The target is a DUF4440 domain-containing protein from Alphaproteobacteria.

Target sequence: MRSTGARDHEELKRLNARINDAENRGDRVFLAAVLAPKFAFQRADPERTVDDAGTFLQKVAPGGERTIRVLKPIQLFNDRALVQCIVTQGGRDYHNLRLFVRRDEEWKLLAWANEPH

Starting minibinder sequence: SEEEEEEEEEFFKAIEKVEKVDEDLAEILRFLFRILRRARRRGKAGPFWQKQIKKIIKLLFEEVAAEEAEEEA

All structures here are computed rather than measured, so read every effect on binding as a prediction.

## Mutant 1

What happens when the binder's third helix changes from I to F at position 56?

Result: Predicted binding is about the same, and the starting design remains the incumbent, the best design so far. I56 rests against the target's L97, L99 and A111. The larger ring also reaches target residues L82, R98, W112 and A113. However, binder Q52 loses its hydrogen bond to the target's H95 backbone, and binder I53 leaves target L97. These losses may offset the added contact.

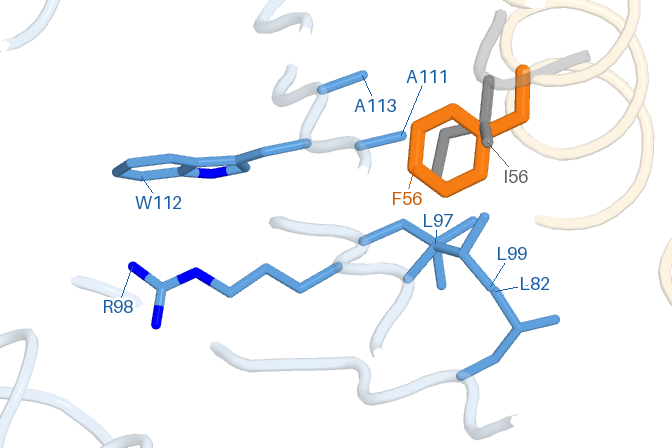
I to F at position 56 beside target L82, L97, L99 and A111, with the old side chain gray, the new one orange and target residues blue. Throughout, dashed lines are the polar contacts of just the one model drawn; the text counts only contacts that most of the models share.

## Mutant 2

How does the binder fare with D to S at position 22, in a loop, and Q to I at position 52, in helix 3?

Result: No real change in binding is expected, and the incumbent stays. Neither D nor S at position 22 touches the target steadily. Q52 hydrogen-bonds to the target's H95 backbone and lies against L97 and A113 through E115, whereas I52 touches only H95 and L97. Binder K51 also moves away from the like-charged target R48, which may compensate.

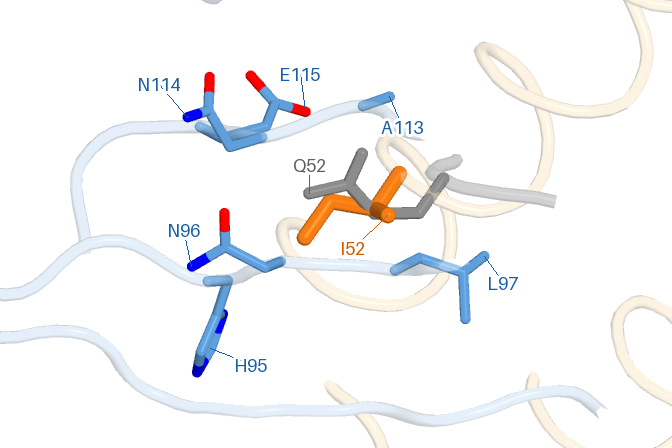
Q to I at position 52, near target H95, L97 and E115.

## Mutant 3

What about Q to F at position 52 alone?

Result: Binding is again predicted to hold level, so the mutation is dropped. The ring stays against target L97 and A113 but cannot make the glutamine's hydrogen bond. Elsewhere, binder D22 gains a salt bridge with target R80, and binder D24 hydrogen-bonds to target N78, perhaps balancing the loss.

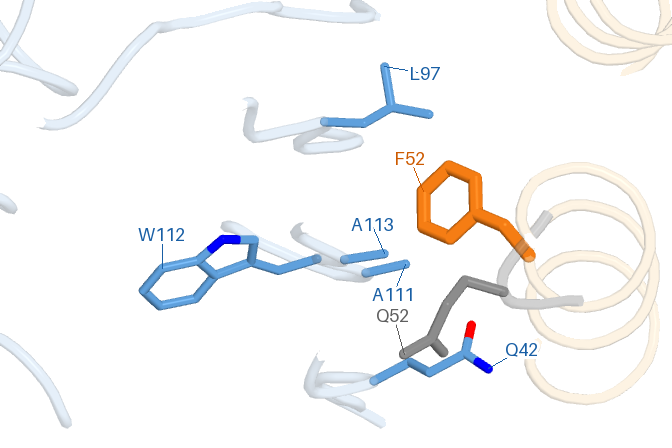
Q to F at position 52 near target L97 and A113, with the old binder overlaid on the new pose.

## Mutant 4

What follows from F to Y at position 31, in helix 2, with W to K at position 49, in a loop?

Result: The pair is predicted to strengthen binding, and this mutant becomes the incumbent. F31 lies against the target's F77, R80 and L82. Tyrosine keeps an aromatic ring there and adds a hydroxyl, and it hydrogen-bonds to the target backbone at Q75 and L82. K49 gives up the tryptophan's hydrogen bond to target Q84 and only grazes E115, while binder Q52 gains a hydrogen bond to target E115. The tyrosine is a plausible source of the gain, but neither mutation is tested alone.

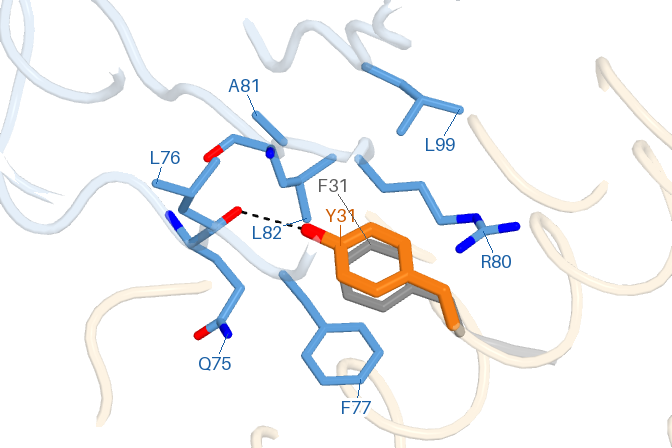
F to Y at position 31, among target Q75, F77, R80 and L82.

## Mutant 5

What is the effect of F to H at loop position 48 together with Q to R at position 52?

Result: A large loss is predicted, and the incumbent stands. The mutant has no reliable placement on the target, so only the old contacts can be read. Binder F48 covers target Q75, L82, Q84 and L97, and binder Q52 hydrogen-bonds to target H95 and E115. A more polar ring and a longer, charged side chain could each disturb this region.

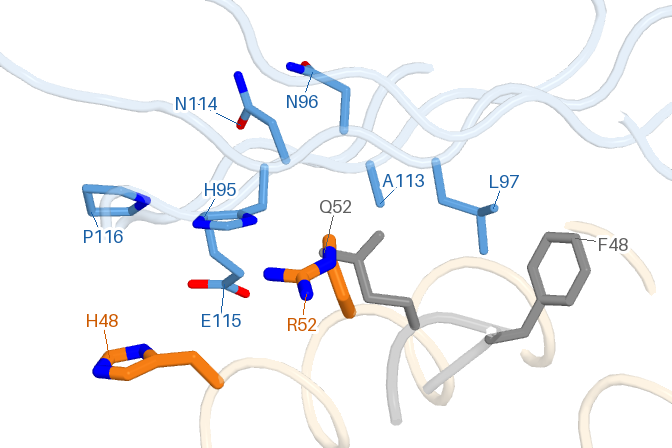
Q to R at position 52 and F to H at position 48, with target H95, L97 and E115.

## Mutant 6

How do I to T at position 28, in helix 2, and Q to E at position 52 affect the complex?

Result: They are predicted to destabilize it severely, and both are discarded. The binder's position becomes uncertain. In the incumbent, I28 touches target V101, and threonine offers less nonpolar surface. Glutamate would put a negative charge where Q52 hydrogen-bonds to the target's acidic E115. Either could be costly.

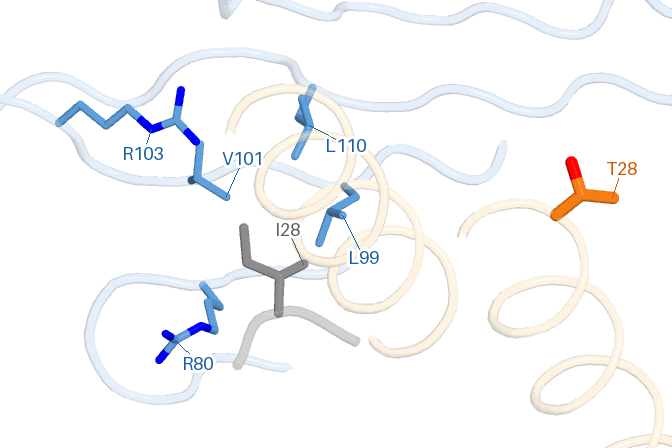
I to T at position 28 near target L99 and V101, with the mutant overlaid on the earlier pose.

## Mutant 7

What does I to F at position 56 do in a binder that now carries Y31 and K49?

Result: This mutant is expected to be a stronger binder and takes over as the incumbent. F56 keeps the isoleucine's contacts with target L97, L99, A111, W112 and A113, and adds L82 and R98. The pose shifts: binder D24 hydrogen-bonds to target N78, and the backbone of binder P47 to target H95, while binder Q52 loses its bond to target E115. A broad ring suits this largely nonpolar strand surface. Since it made little difference in mutant 1, its benefit seems to depend on how the rest of the binder sits.

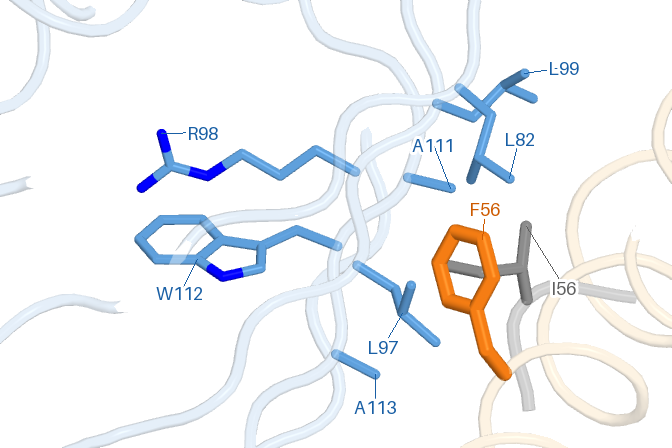
I to F at position 56, against target L82, L97, R98, L99 and W112.

## Mutant 8

How does helix 2 respond to D to Q at position 24?

Result: The mutation is predicted to weaken binding sharply and is not kept. Q24 stays against target F77 and R80 but trades the aspartate's hydrogen bond to N78 for one to the D79 backbone. It also removes a negative charge beside R80. Farther away, binder K55 loses hydrogen bonds to the target backbone at R43 and N114. The short, acidic side chain may help hold this particular pose.

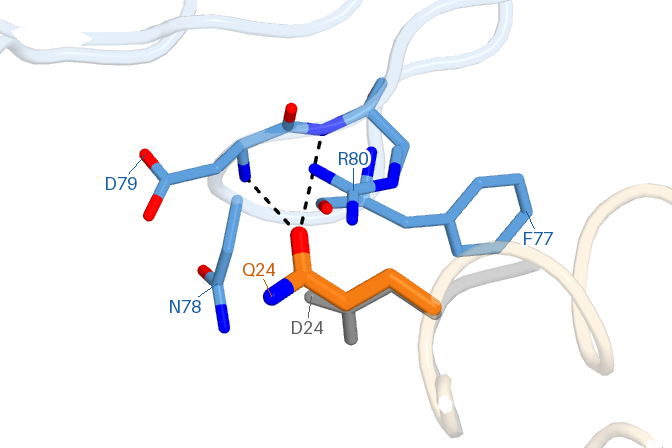
D to Q at position 24, beside target F77, N78, D79 and R80.

## Mutant 9

What comes of E to V at position 27, in helix 2, plus F to T at position 48?

Result: A much weaker binder is expected, leaving the incumbent in place. No dependable arrangement of the complex emerges. Binder E27 had touched target F77, while binder F48 had spanned target L71, Q84 and H95 through L97. Threonine is probably too small to cover that surface, though V27 may share the blame.

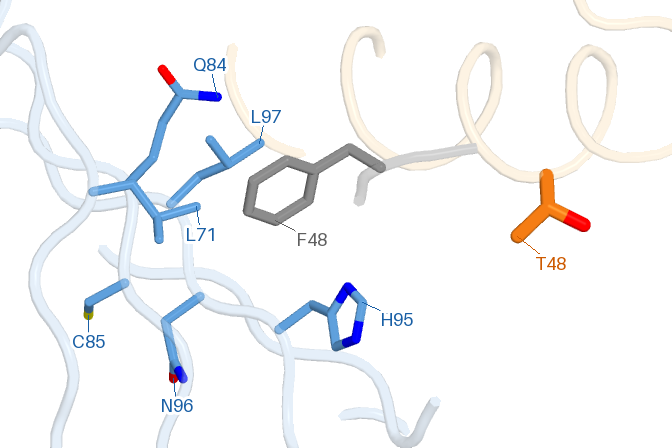
F to T at position 48 near target L71, Q84 and L97, with the mutant overlaid on the earlier pose.

## Mutant 10

Where do E to L at position 27 and L to F at position 59, in helix 3, leave the design?

Result: The predicted loss is large, and neither mutation is retained. L27 still touches target F77, and F59 adds target A40 and A111 to the leucine's Q42 and V50. Meanwhile, binder I28 leaves target A81 and L82, and binder P47 loses its backbone bond to target H95. The contacts do not clearly explain so steep a drop.

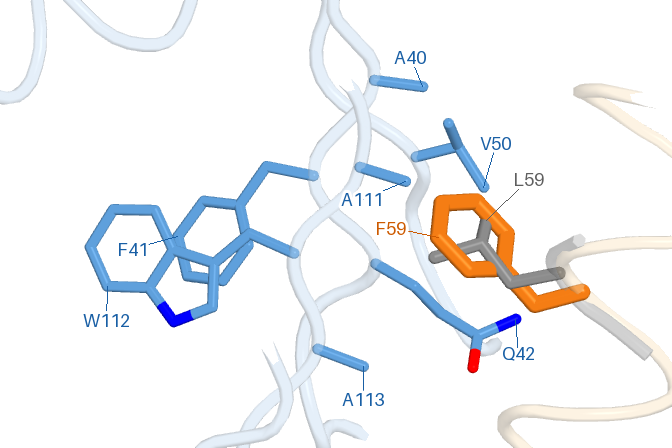
L to F at position 59, among target A40, Q42, V50 and A111.

## Mutant 11

What if helix 2 takes both D to V at position 24 and L to V at position 32?

Result: Binding is predicted to weaken greatly, so the incumbent is unchanged. The mutant cannot be placed with confidence. V24 cannot make the aspartate's hydrogen bond to target N78, and V32 is shorter than the leucine that reaches target L82. Valine also tends to favor helices less than leucine does. These possible causes cannot be separated.

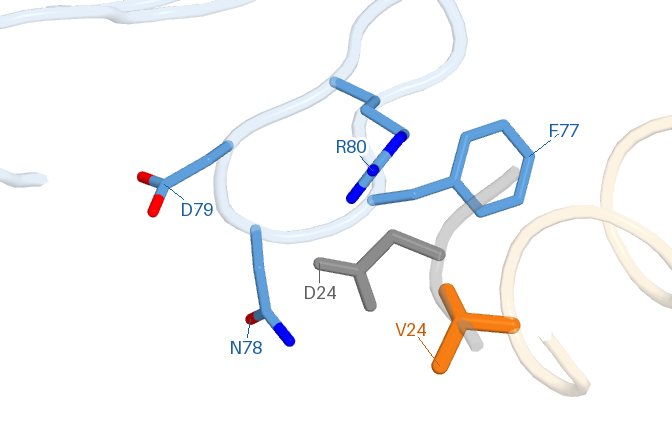
D to V at position 24, near target F77, N78 and R80.

## Mutant 12

How does D to Q at position 24 combine with Y to T at position 31?

Result: The combination is predicted to destabilize the complex markedly and is set aside. The pose shifts, with Q24 touching only target F77. T31 keeps target L82 but no longer reaches Q75. Since Q24 alone brings a large predicted loss in this incumbent, the mutant says little about T31 itself.

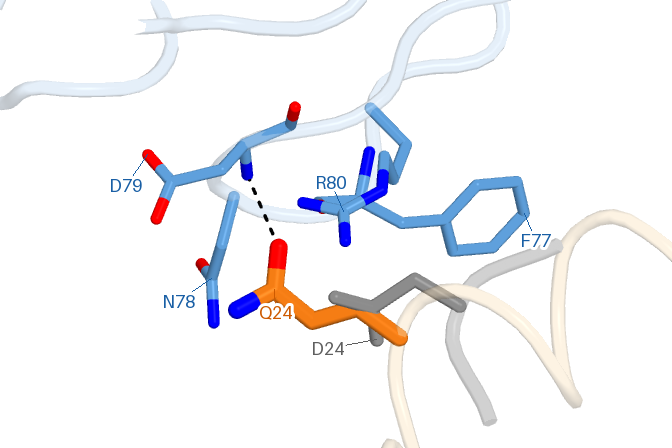
D to Q at position 24, with target F77 through R80.

## Mutant 13

What results from L to T at position 25, in helix 2, alongside Q to F at position 52?

Result: This is expected to be a far weaker binder, and the incumbent remains. T25 hydrogen-bonds to target R80, which the leucine only brushes. In a shifted pose, F52 leaves the glutamine's place by target E115 for A40 through Q42, V50, W112 and A113. Binder P47 loses its bond to target H95, and binder K49 comes near the like-charged target R48. The rearrangement may cost more than the new contacts return.

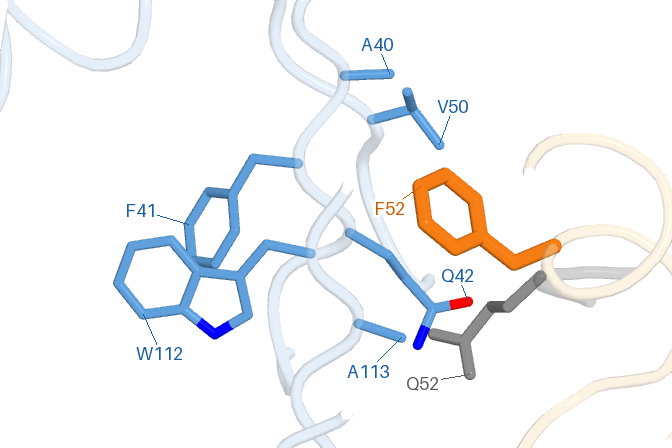
Q to F at position 52 near target A40, Q42 and W112, with the old binder overlaid on the new pose.

## Mutant 14

What difference does I to L at position 28 make?

Result: It brings a predicted gain, and the mutant becomes the incumbent. L28 keeps target F77, R80 and L82, and exchanges A81 for L99. The pose shifts, bringing binder Y31 against target F77 and letting the backbone of binder Q52 hydrogen-bond to target Q42. The bonds from binder D24 to target N78 and binder P47 to target H95 disappear. Leucine branches farther from the backbone than isoleucine, which may fit this patch better.

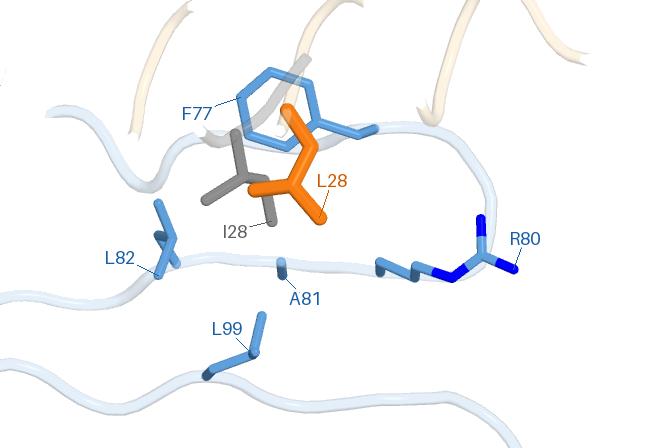
I to L at position 28, among target F77, R80, L82 and L99.

## Mutant 15

What happens with E to R at position 63, in helix 3?

Result: The mutation is predicted to weaken binding severely and is rejected. E63 forms a salt bridge with target R103 and lies against V101 and L110. R63 gives these up and hydrogen-bonds to the target's K38 backbone in a shifted pose. Reversing the charge probably turns attraction to R103 into repulsion.

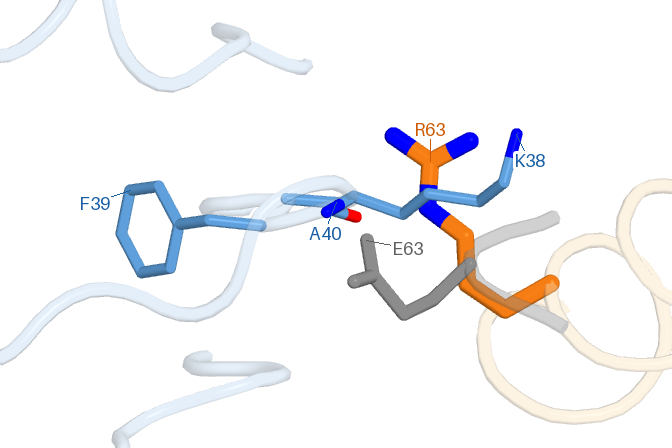
E to R at position 63 near target K38 and A40, with the old binder overlaid on the new pose.

## Mutant 16

How does the incumbent take D to Q at position 24 with Q to F at position 52?

Result: A large loss is predicted, so neither mutation carries forward. Q24 touches target F77 and N78 just as D24 does. Binder Q52 now hydrogen-bonds to target Q42, N114 and E115, and F52 loses these bonds while settling against target A40 through Q42, V50, W112 and A113. That makes position 52 the likelier cause, though phenylalanine was tolerated in the starting design, where the glutamine had different bonding partners.

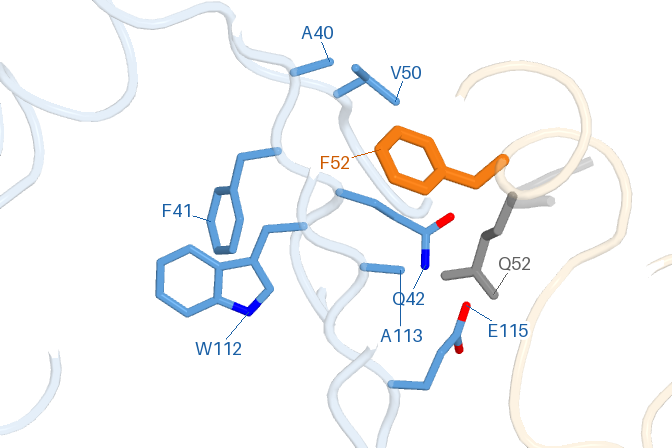
Q to F at position 52, among target A40, Q42, W112 and E115.

## Mutant 17

What about D to Q at position 24 with K to E at position 51, in helix 3?

Result: Predicted binding is essentially unchanged, and the incumbent stays. Q24 again keeps target F77 and N78. K51 only skims target Q42, and E51 does the same with Q42 and R48. Unlike in mutant 8, the D24 being replaced has no hydrogen bond to target N78, which may explain the tolerance, although E51 could be masking a cost.

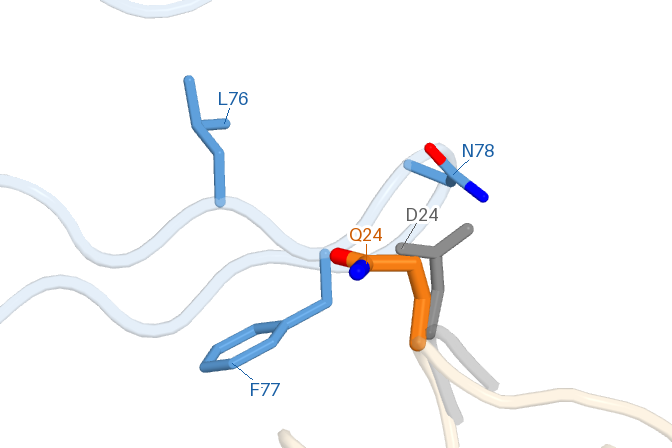
D to Q at position 24, beside target L76, F77 and N78.

## Mutant 18

What do Q to F at position 52 and E to R at position 63 do together?

Result: The pair is predicted to destabilize the complex, and the incumbent is retained. In a shifted pose, F52 lies along target H95 through L97 and A113 through E115, without the glutamine's hydrogen bonds. R63 again trades the salt bridge with target R103 for the K38 backbone. The predicted loss is smaller than with R63 alone, so the effects of mutations need not simply add.

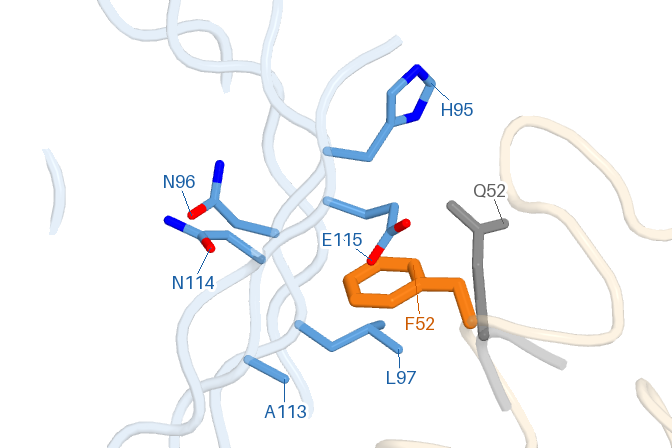
Q to F at position 52 near target H95, L97 and E115, with the old binder overlaid on the new pose.

## What the target wants

The best design overall is mutant 14, which carries L28, Y31, K49 and F56. It is expected to be a much stronger binder than the start, and its interface is modeled with confidence.

Final sequence: SEEEEEEEEEFFKAIEKVEKVDEDLAELLRYLFRILRRARRRGKAGPFKQKQIKKFIKLLFEEVAAEEAEEEA

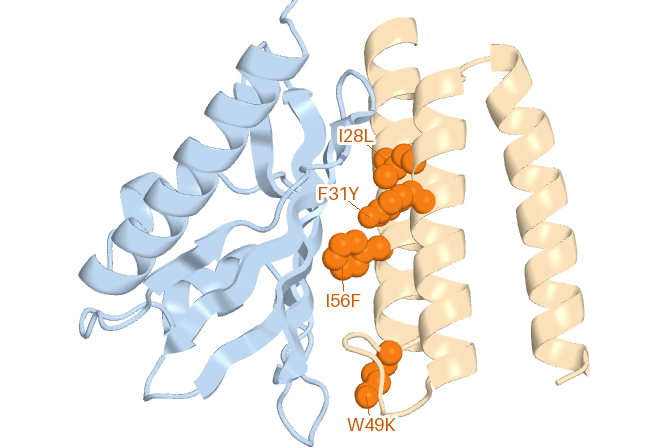
The final complex, with the target pale blue, the binder pale orange and the side chains that differ from the start as orange spheres.

The predictions favor nonpolar coverage of the target's strands around F77, L82, L97 and L99. In the binder, that means leucine at 28 and, given the right surroundings, phenylalanine at 56, supported by L32, F48, L59 and L60. Tyrosine suits binder position 31, beside target Q75 and F77, though its predicted benefit is never separated from that of K49.

Around this core, the predictions favor matched polar groups. In the final pose, binder Q52 hydrogen-bonds to target Q42, N114 and E115. Acidic side chains meet the target's arginines: binder D22 and E67 pair with R80, and binder E63 and E70 with R103.

The clearest thing to avoid is a positive charge at binder position 63. Replacing D24 is risky when it hydrogen-bonds to target N78. Smaller or more polar residues at binder positions 28, 31, 32 and 48, a ring at 59 and a charge at 52 all accompany predicted losses, though only in paired mutations. Extra contact alone is a poor guide, since the same side chain can fare differently as the rest of the binder changes.